A lone histidine sits in a loop of glyoxylate/hydroxypyruvate reductase B from Pandoraea, with acidic residues close by on either side. That patch of the enzyme is the target site for a nanobody, which we follow here one mutation at a time. The structures and binding effects are all model predictions, so experiments could tell a different story.

Target sequence: MKLALAGLRRHRVVVTQPLDDAAIERLDRFFDVALCSHDGQMTRDALIEQLRPAAAALVGEGDIIDAQMLDGLDVLQAVCCLTPSEPHMDIEAMTRAGVRAMSSPDAGRAVENLVAAFGFGRLGGHPPDLLNPELLCDCCSF

Starting nanobody: QVQLQESGGGLVQPGGSLRLSCAASGTVSGLEVAGWYRQAPGKERELVASIFDTGSTNYAESVEGRFTISRDNVKNTLYLQMNSLKPEDTAMYYCRDFYSESWGQGTQVTVSS

Numbering runs sequentially along each chain, not by an antibody scheme. At the start, the binder's CDR2 loop meets target D66 and the stretch from H88, our histidine, to E92. Its CDR3 reaches target R44, I64, D66 and Q68, while framework residue L47 rests against target E86 and H88. Each round mutates the baseline, meaning the best design so far.

## Round 1: F52L

Q: What is your best estimate: does F52L strengthen, weaken or preserve binding?

A: It weakens it greatly, by this estimate. Binder F52, in CDR2, lies against target D66, H88, M89 and D90. With leucine, the nanobody has no reliable placement, suggesting that this surface needs the broad, flat ring. F52 stays.

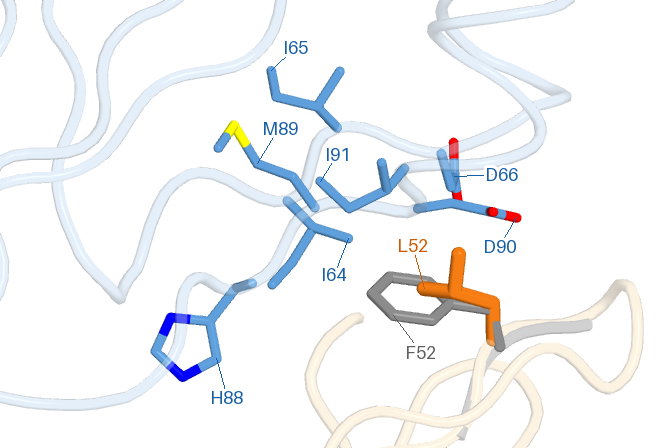
F52L laid onto the earlier pose, with the old side chain gray, the new one orange, and target residues including D66, H88, M89 and D90 blue. Dashes in these pictures mark polar contacts in a single prediction; the description keeps to bonds found in a majority of the models.

## Round 2: Y59K

Q: Does the Y59K variant outperform the baseline at binding?

A: No, they are predicted to perform alike. Binder Y59, in CDR2, has no consistent contact with the target, and lysine only grazes target E86. Binder S56 also settles against target E92, with no evident benefit. The mutation is not kept.

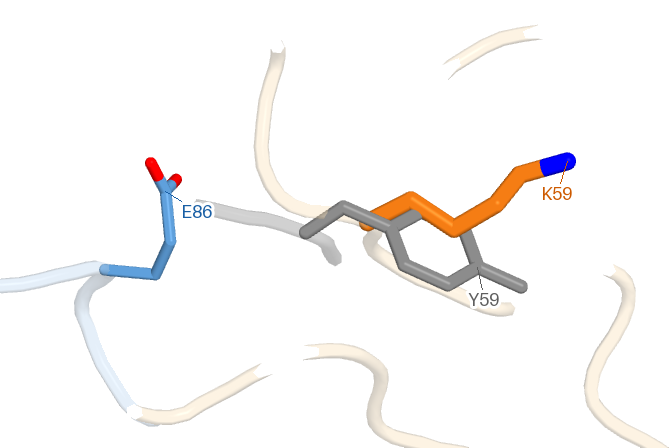
Y59K beside target E86.

## Round 3: T54E

Q: What is the expected affinity change for T54E?

A: A large predicted decrease. Binder T54, in CDR2, hydrogen bonds to target D90. Glutamate would put a longer, negatively charged side chain beside that acid, which may explain why no convincing complex emerges. Threonine remains.

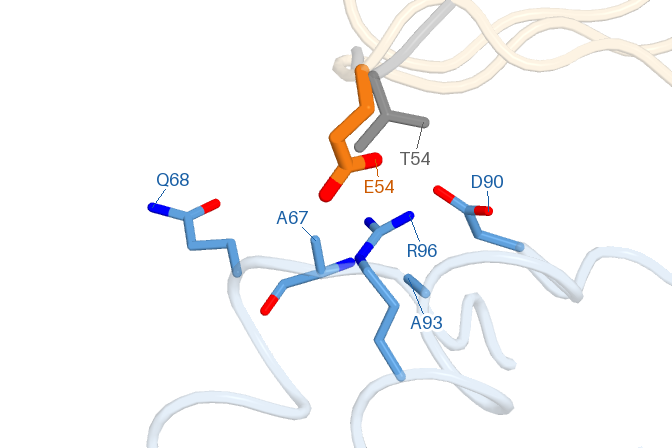
T54E laid onto the earlier pose, with target A67, D90 and R96.

## Round 4: F98V

Q: If you tried F98V, what would you anticipate for binding?

A: A steep predicted decline. Binder F98, in CDR3, makes a hydrophobic contact with target I64. Valine is also nonpolar but probably too short to span the gap, and the variant's position on the target becomes uncertain. The baseline stands.

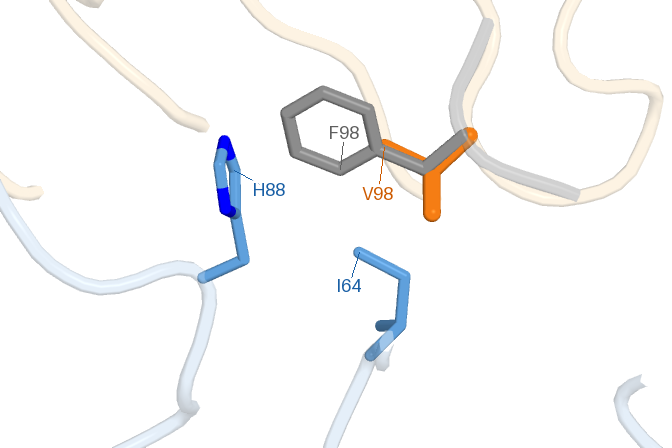
F98V overlaid on the earlier pose, near target I64 and H88.

## Round 5: N58K

Q: Would you estimate that N58K strengthens, weakens or preserves binding?

A: It is predicted to weaken it sharply. Binder N58, in CDR2, hydrogen bonds to the backbone of target M89. The lysine variant finds no dependable fit, perhaps because a long, charged chain is hard to accommodate so close to the target loop. It is dropped.

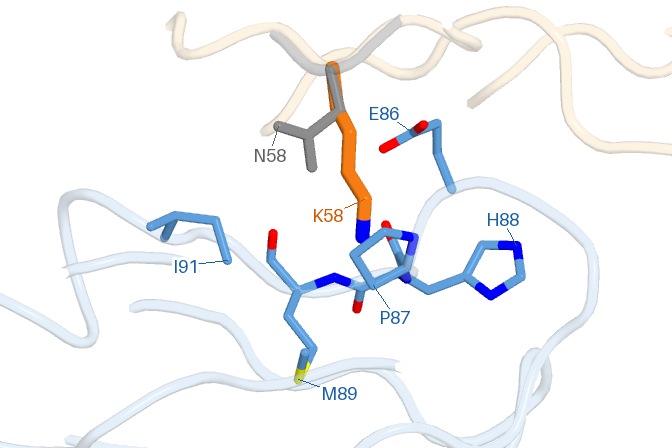
N58K laid onto the earlier pose, with target E86, H88 and M89.

## Round 6: N58I

Q: Does N58I outperform the baseline at binding?

A: Yes, it is predicted to. Binder position 58 trades its hydrogen bond to the target M89 backbone for nonpolar contact with target H88. Binder S50 also gains a hydrogen bond and close contact with that histidine. A snugger fit around H88 seems to outweigh the lost bond, and N58I joins the baseline.

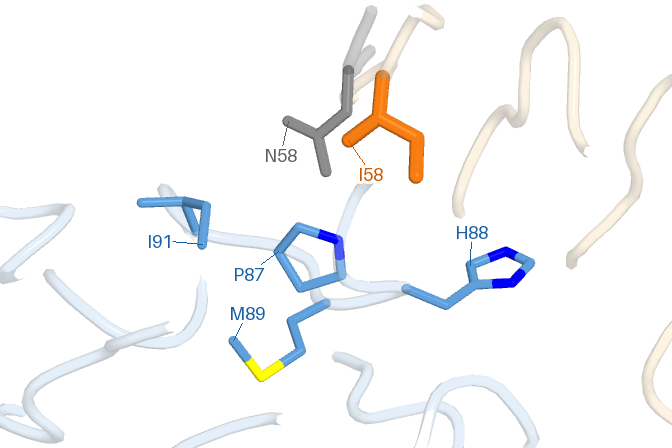
N58I with target P87, H88, M89 and I91.

## Round 7: T54Y

Q: What affinity change should we expect from T54Y?

A: A large computed decrease. Threonine's hydrogen bond to target D90 comes from a hydroxyl close to the binder backbone. Tyrosine carries its hydroxyl beyond a bulky ring, probably too far out to substitute, and the binding arrangement is left unresolved. T54 stays.

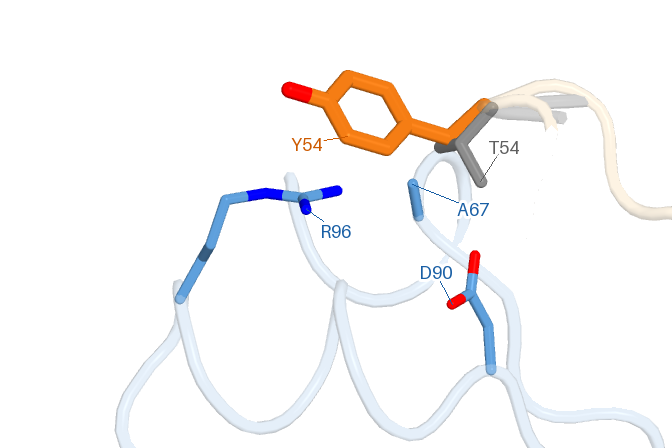
T54Y overlaid on the earlier pose, with target A67, D90 and R96.

## Round 8: I58T

Q: If you put I58T into the binder, what outcome would you anticipate?

A: A severe decline in predicted binding. Binder I58 leans on target H88, whereas the threonine variant cannot be placed with any certainty. Threonine is branched like isoleucine but smaller and more polar, so it may supply neither isoleucine's nonpolar surface nor asparagine's reach to the target backbone. I58 remains.

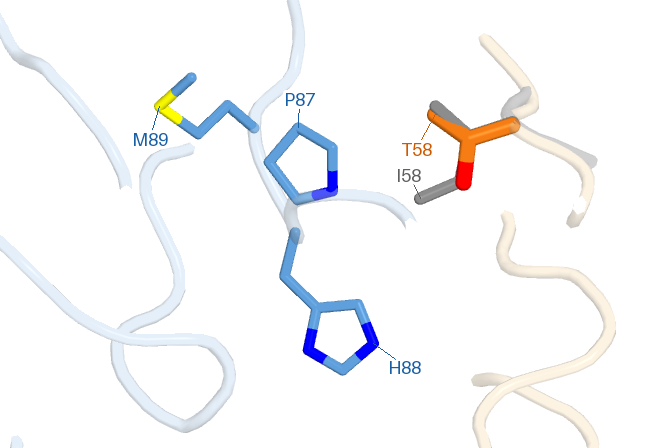
I58T beside target P87, H88 and M89.

## Round 9: Y99W

Q: By your best estimate, does Y99W strengthen, weaken or preserve binding?

A: It strengthens it greatly, by this estimate. Binder Y99, in CDR3, rests against target R44 and Q68 and hydrogen bonds to D66 and Q68. Tryptophan gives up the Q68 bond but keeps the one to D66, and its larger ring lies against all three residues.

Binder D53 also gains contact with target A67 and hydrogen bonds to the backbone of A67 and Q68, so the benefit may be spread over both binder loops. The baseline now carries N58I and Y99W.

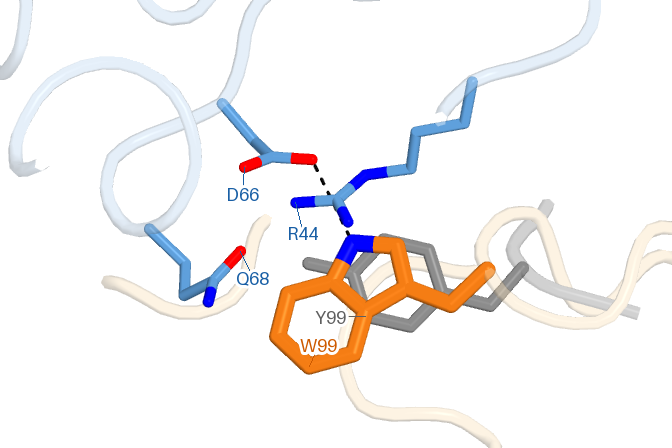
Y99W with target R44, D66 and Q68.

## Round 10: F98P

Q: Does the F98P variant bind better than the baseline?

A: No, it is predicted to underperform badly. In this baseline, binder F98 touches both I64 and H88 of the target. Proline removes the aromatic ring and constrains the CDR3 backbone, and either could explain the lack of a well-defined complex. F98 stays.

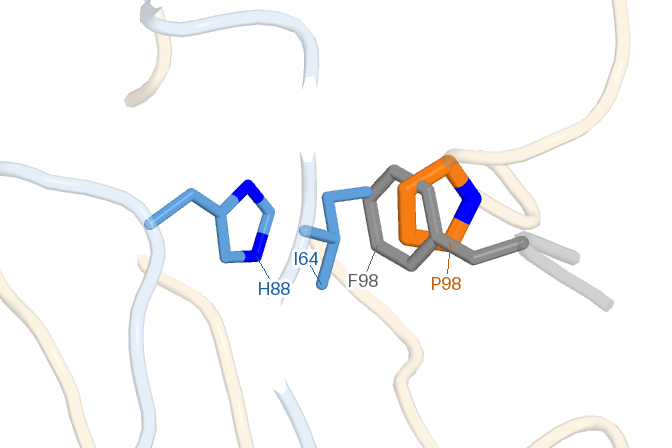
F98P near target I64 and H88.

## Round 11: D53N

Q: What is the expected affinity change for D53N?

A: A large predicted decrease. Binder D53, in CDR2, sits near the like charges of target D66 and D90, so neutralizing it looks attractive. Yet asparagine loses the hydrogen bonds to the target A67 and Q68 backbone and only brushes A67, while binder W99 loses its close fit against D66. Those contacts appear to be worth more than any relief from repulsion, and D53 remains.

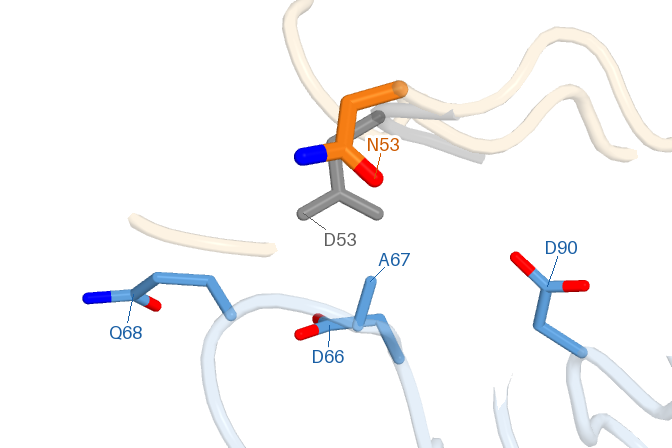
D53N among target D66, A67, Q68 and D90.

## Round 12: F52Y

Q: Suppose you tried F52Y: what would you anticipate for binding?

A: A sharp predicted decline. Tyrosine adds just a hydroxyl to the ring that nestles among target D66, H88, M89 and D90, yet the model no longer settles on a bound position. There may be no room for the extra atom, or no partner for a buried polar group. The baseline is unchanged.

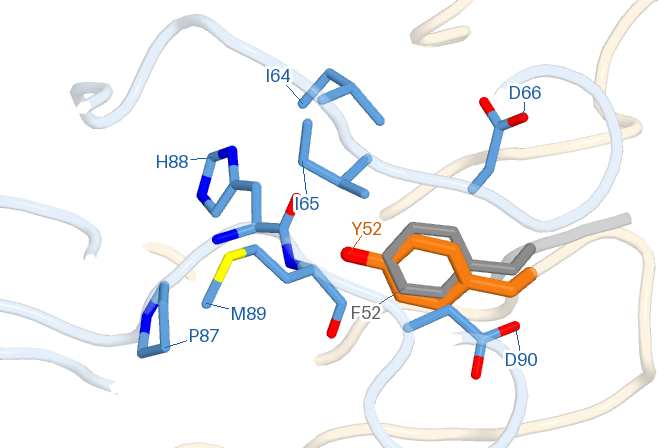
F52Y with target I64, D66, H88, M89 and D90.

## Round 13: W99R

Q: Would you expect W99R to strengthen, weaken or preserve binding?

A: It weakens it greatly, according to the prediction. Arginine forms a salt bridge with target D66, hydrogen bonds to Q68 and still touches R44 and Q68. However, it brings a positive charge close to R44. Binder D53 also loses its hydrogen bond and contact with target A67, though it no longer crowds D66. The salt bridge apparently cannot make up for these costs and the missing ring, so W99 stays.

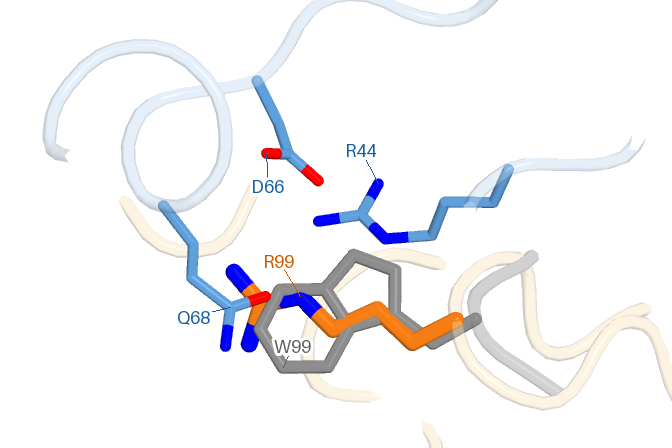
W99R beside target R44, D66 and Q68.

## Round 14: F52K

Q: Does F52K outperform the baseline at binding?

A: No, its computed binding is far worse. Lysine might seem a natural partner for target D66 and D90, but the variant has no credible placement. As with leucine and tyrosine, the likely lesson is that this spot favors a flat, wholly nonpolar ring. F52 is retained.

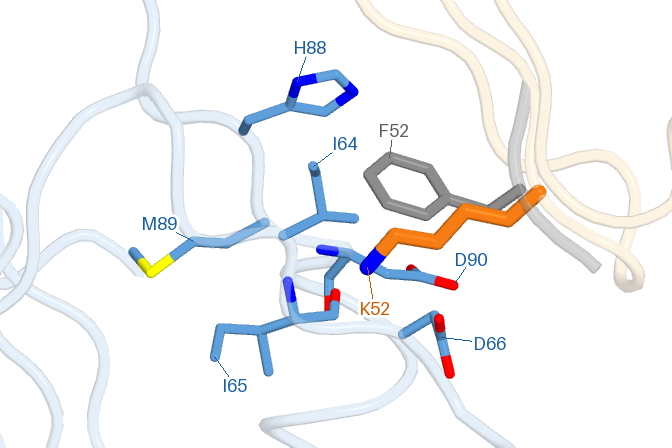
F52K laid onto the earlier pose, with target D66, H88, M89 and D90.

## Round 15: S50G

Q: How is affinity expected to change with S50G?

A: It is expected to fall steeply. Binder S50, in CDR2, touches target H88 and hydrogen bonds to it. Glycine has no side chain for either job and may also loosen the backbone, which could be why the complex becomes uncertain. Serine stays.

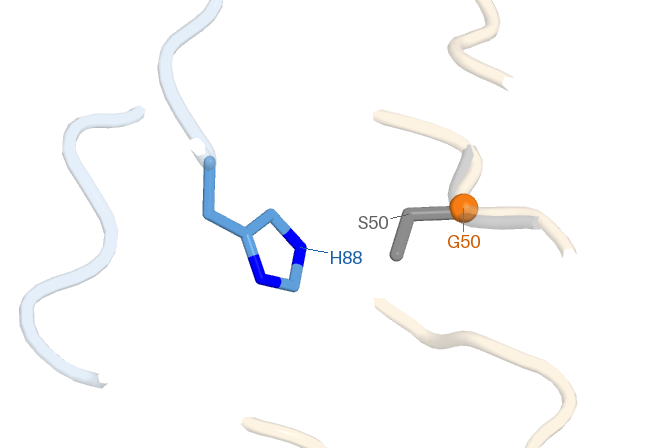
S50G overlaid on the earlier pose, next to target H88.

## Round 16: T54V

Q: If you tried T54V, what outcome would you anticipate?

A: A large decline in modelled binding. Valine nearly matches threonine in shape, but has a methyl in place of the hydroxyl that bonds to target D90. Even this swap leaves no trustworthy fit, pointing to the hydrogen bond as the important feature. T54 is kept.

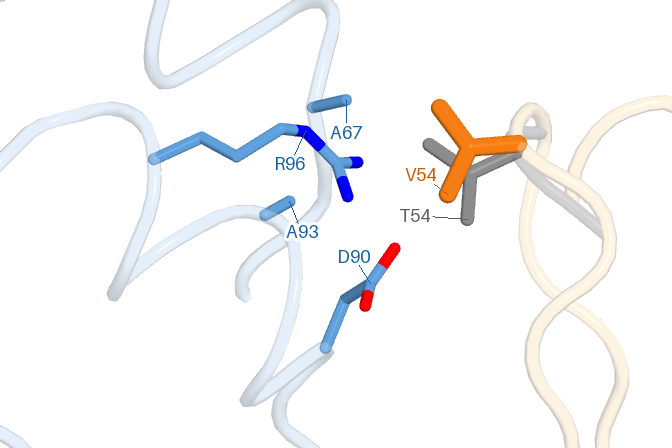
T54V laid onto the earlier pose, with target A67, D90, A93 and R96.

## Round 17: D53S

Q: What is your estimate for D53S: stronger, weaker or preserved binding?

A: Weaker, by this estimate. Serine loses the backbone hydrogen bonds to target A67 and Q68 and only skims A67, while binder W99 again loses its snug contact with target D66. This supports a role for aspartate as a backbone anchor, and it stays. The contacts do not explain why serine costs less than asparagine.

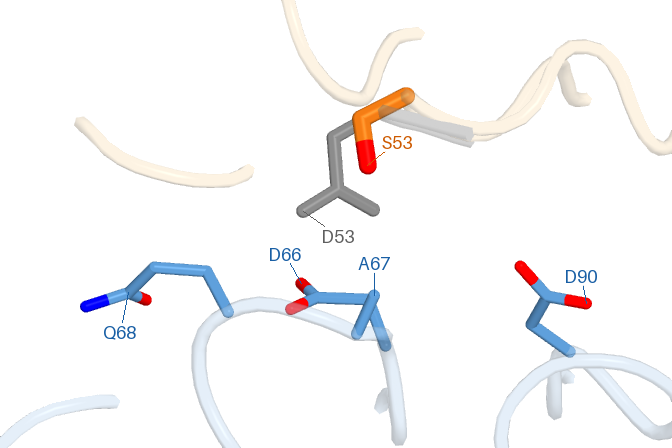
D53S with target D66, A67, Q68 and D90.

## Round 18: S56D

Q: Does the S56D variant outperform the baseline?

A: No, it is predicted to bind far less well. Binder S56, in CDR2, hydrogen bonds to target D90 and E92. A charged aspartate cannot donate those bonds and probably repels both acids. No clear bound arrangement emerges, and the mutation is dropped.

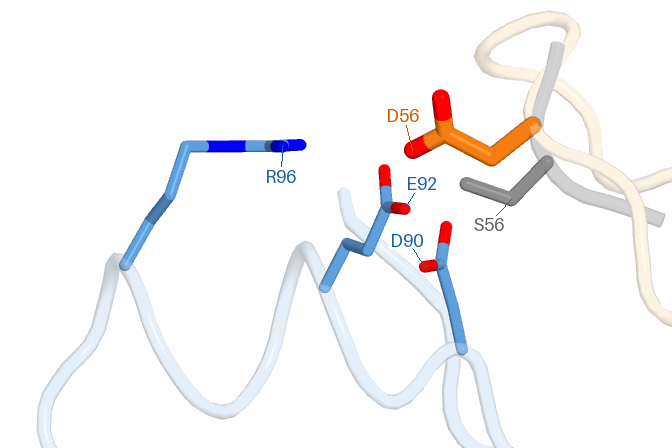
S56D near target D90, E92 and R96.

## What this target wants

The best design overall carries N58I and Y99W, and its predicted binding is far better than that of the starting nanobody.

Final sequence: QVQLQESGGGLVQPGGSLRLSCAASGTVSGLEVAGWYRQAPGKERELVASIFDTGSTIYAESVEGRFTISRDNVKNTLYLQMNSLKPEDTAMYYCRDFWSESWGQGTQVTVSS

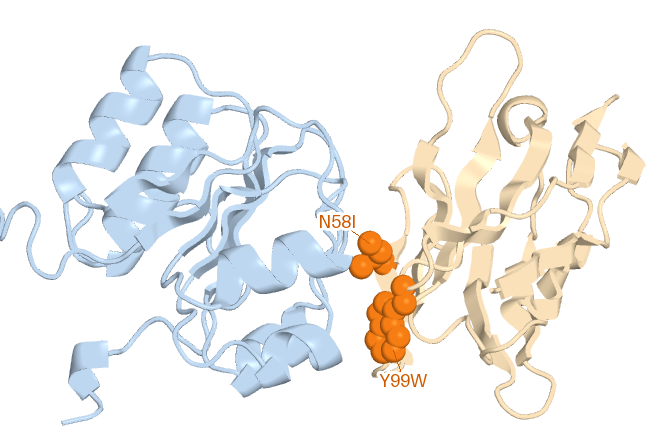
The whole final complex, with the target pale blue, the binder pale orange, and the side chains changed by N58I and Y99W as orange spheres.

Around target H88, the predictions favor a close, mostly nonpolar collar. Phenylalanine suits binder positions 52 and 98, with the latter also covering target I64. Isoleucine suits 58, and serine at 50 supplies a hydrogen bond. Against target R44, D66 and Q68, the preferred residue is tryptophan at binder position 99, which combines a broad ring with a hydrogen bond donor.

At target D90 and E92, the predictions favor small hydroxyl side chains, namely binder T54 and S56. They also favor aspartate at binder position 53, which holds the target backbone at A67 and Q68 despite the acids nearby. Binder position 59 lies at the fringe and tolerates lysine.

The predictions argue against shrinking the binder's rings, adding a hydroxyl at 52, removing one at 50 or 54, neutralizing 53, or putting bulk at 54, threonine at 58 or an acid at 54 or 56. They also discourage simple charge matching: although the site is rich in acids, lysine at 52 or 58 and arginine at 99 all sharply reduce computed binding.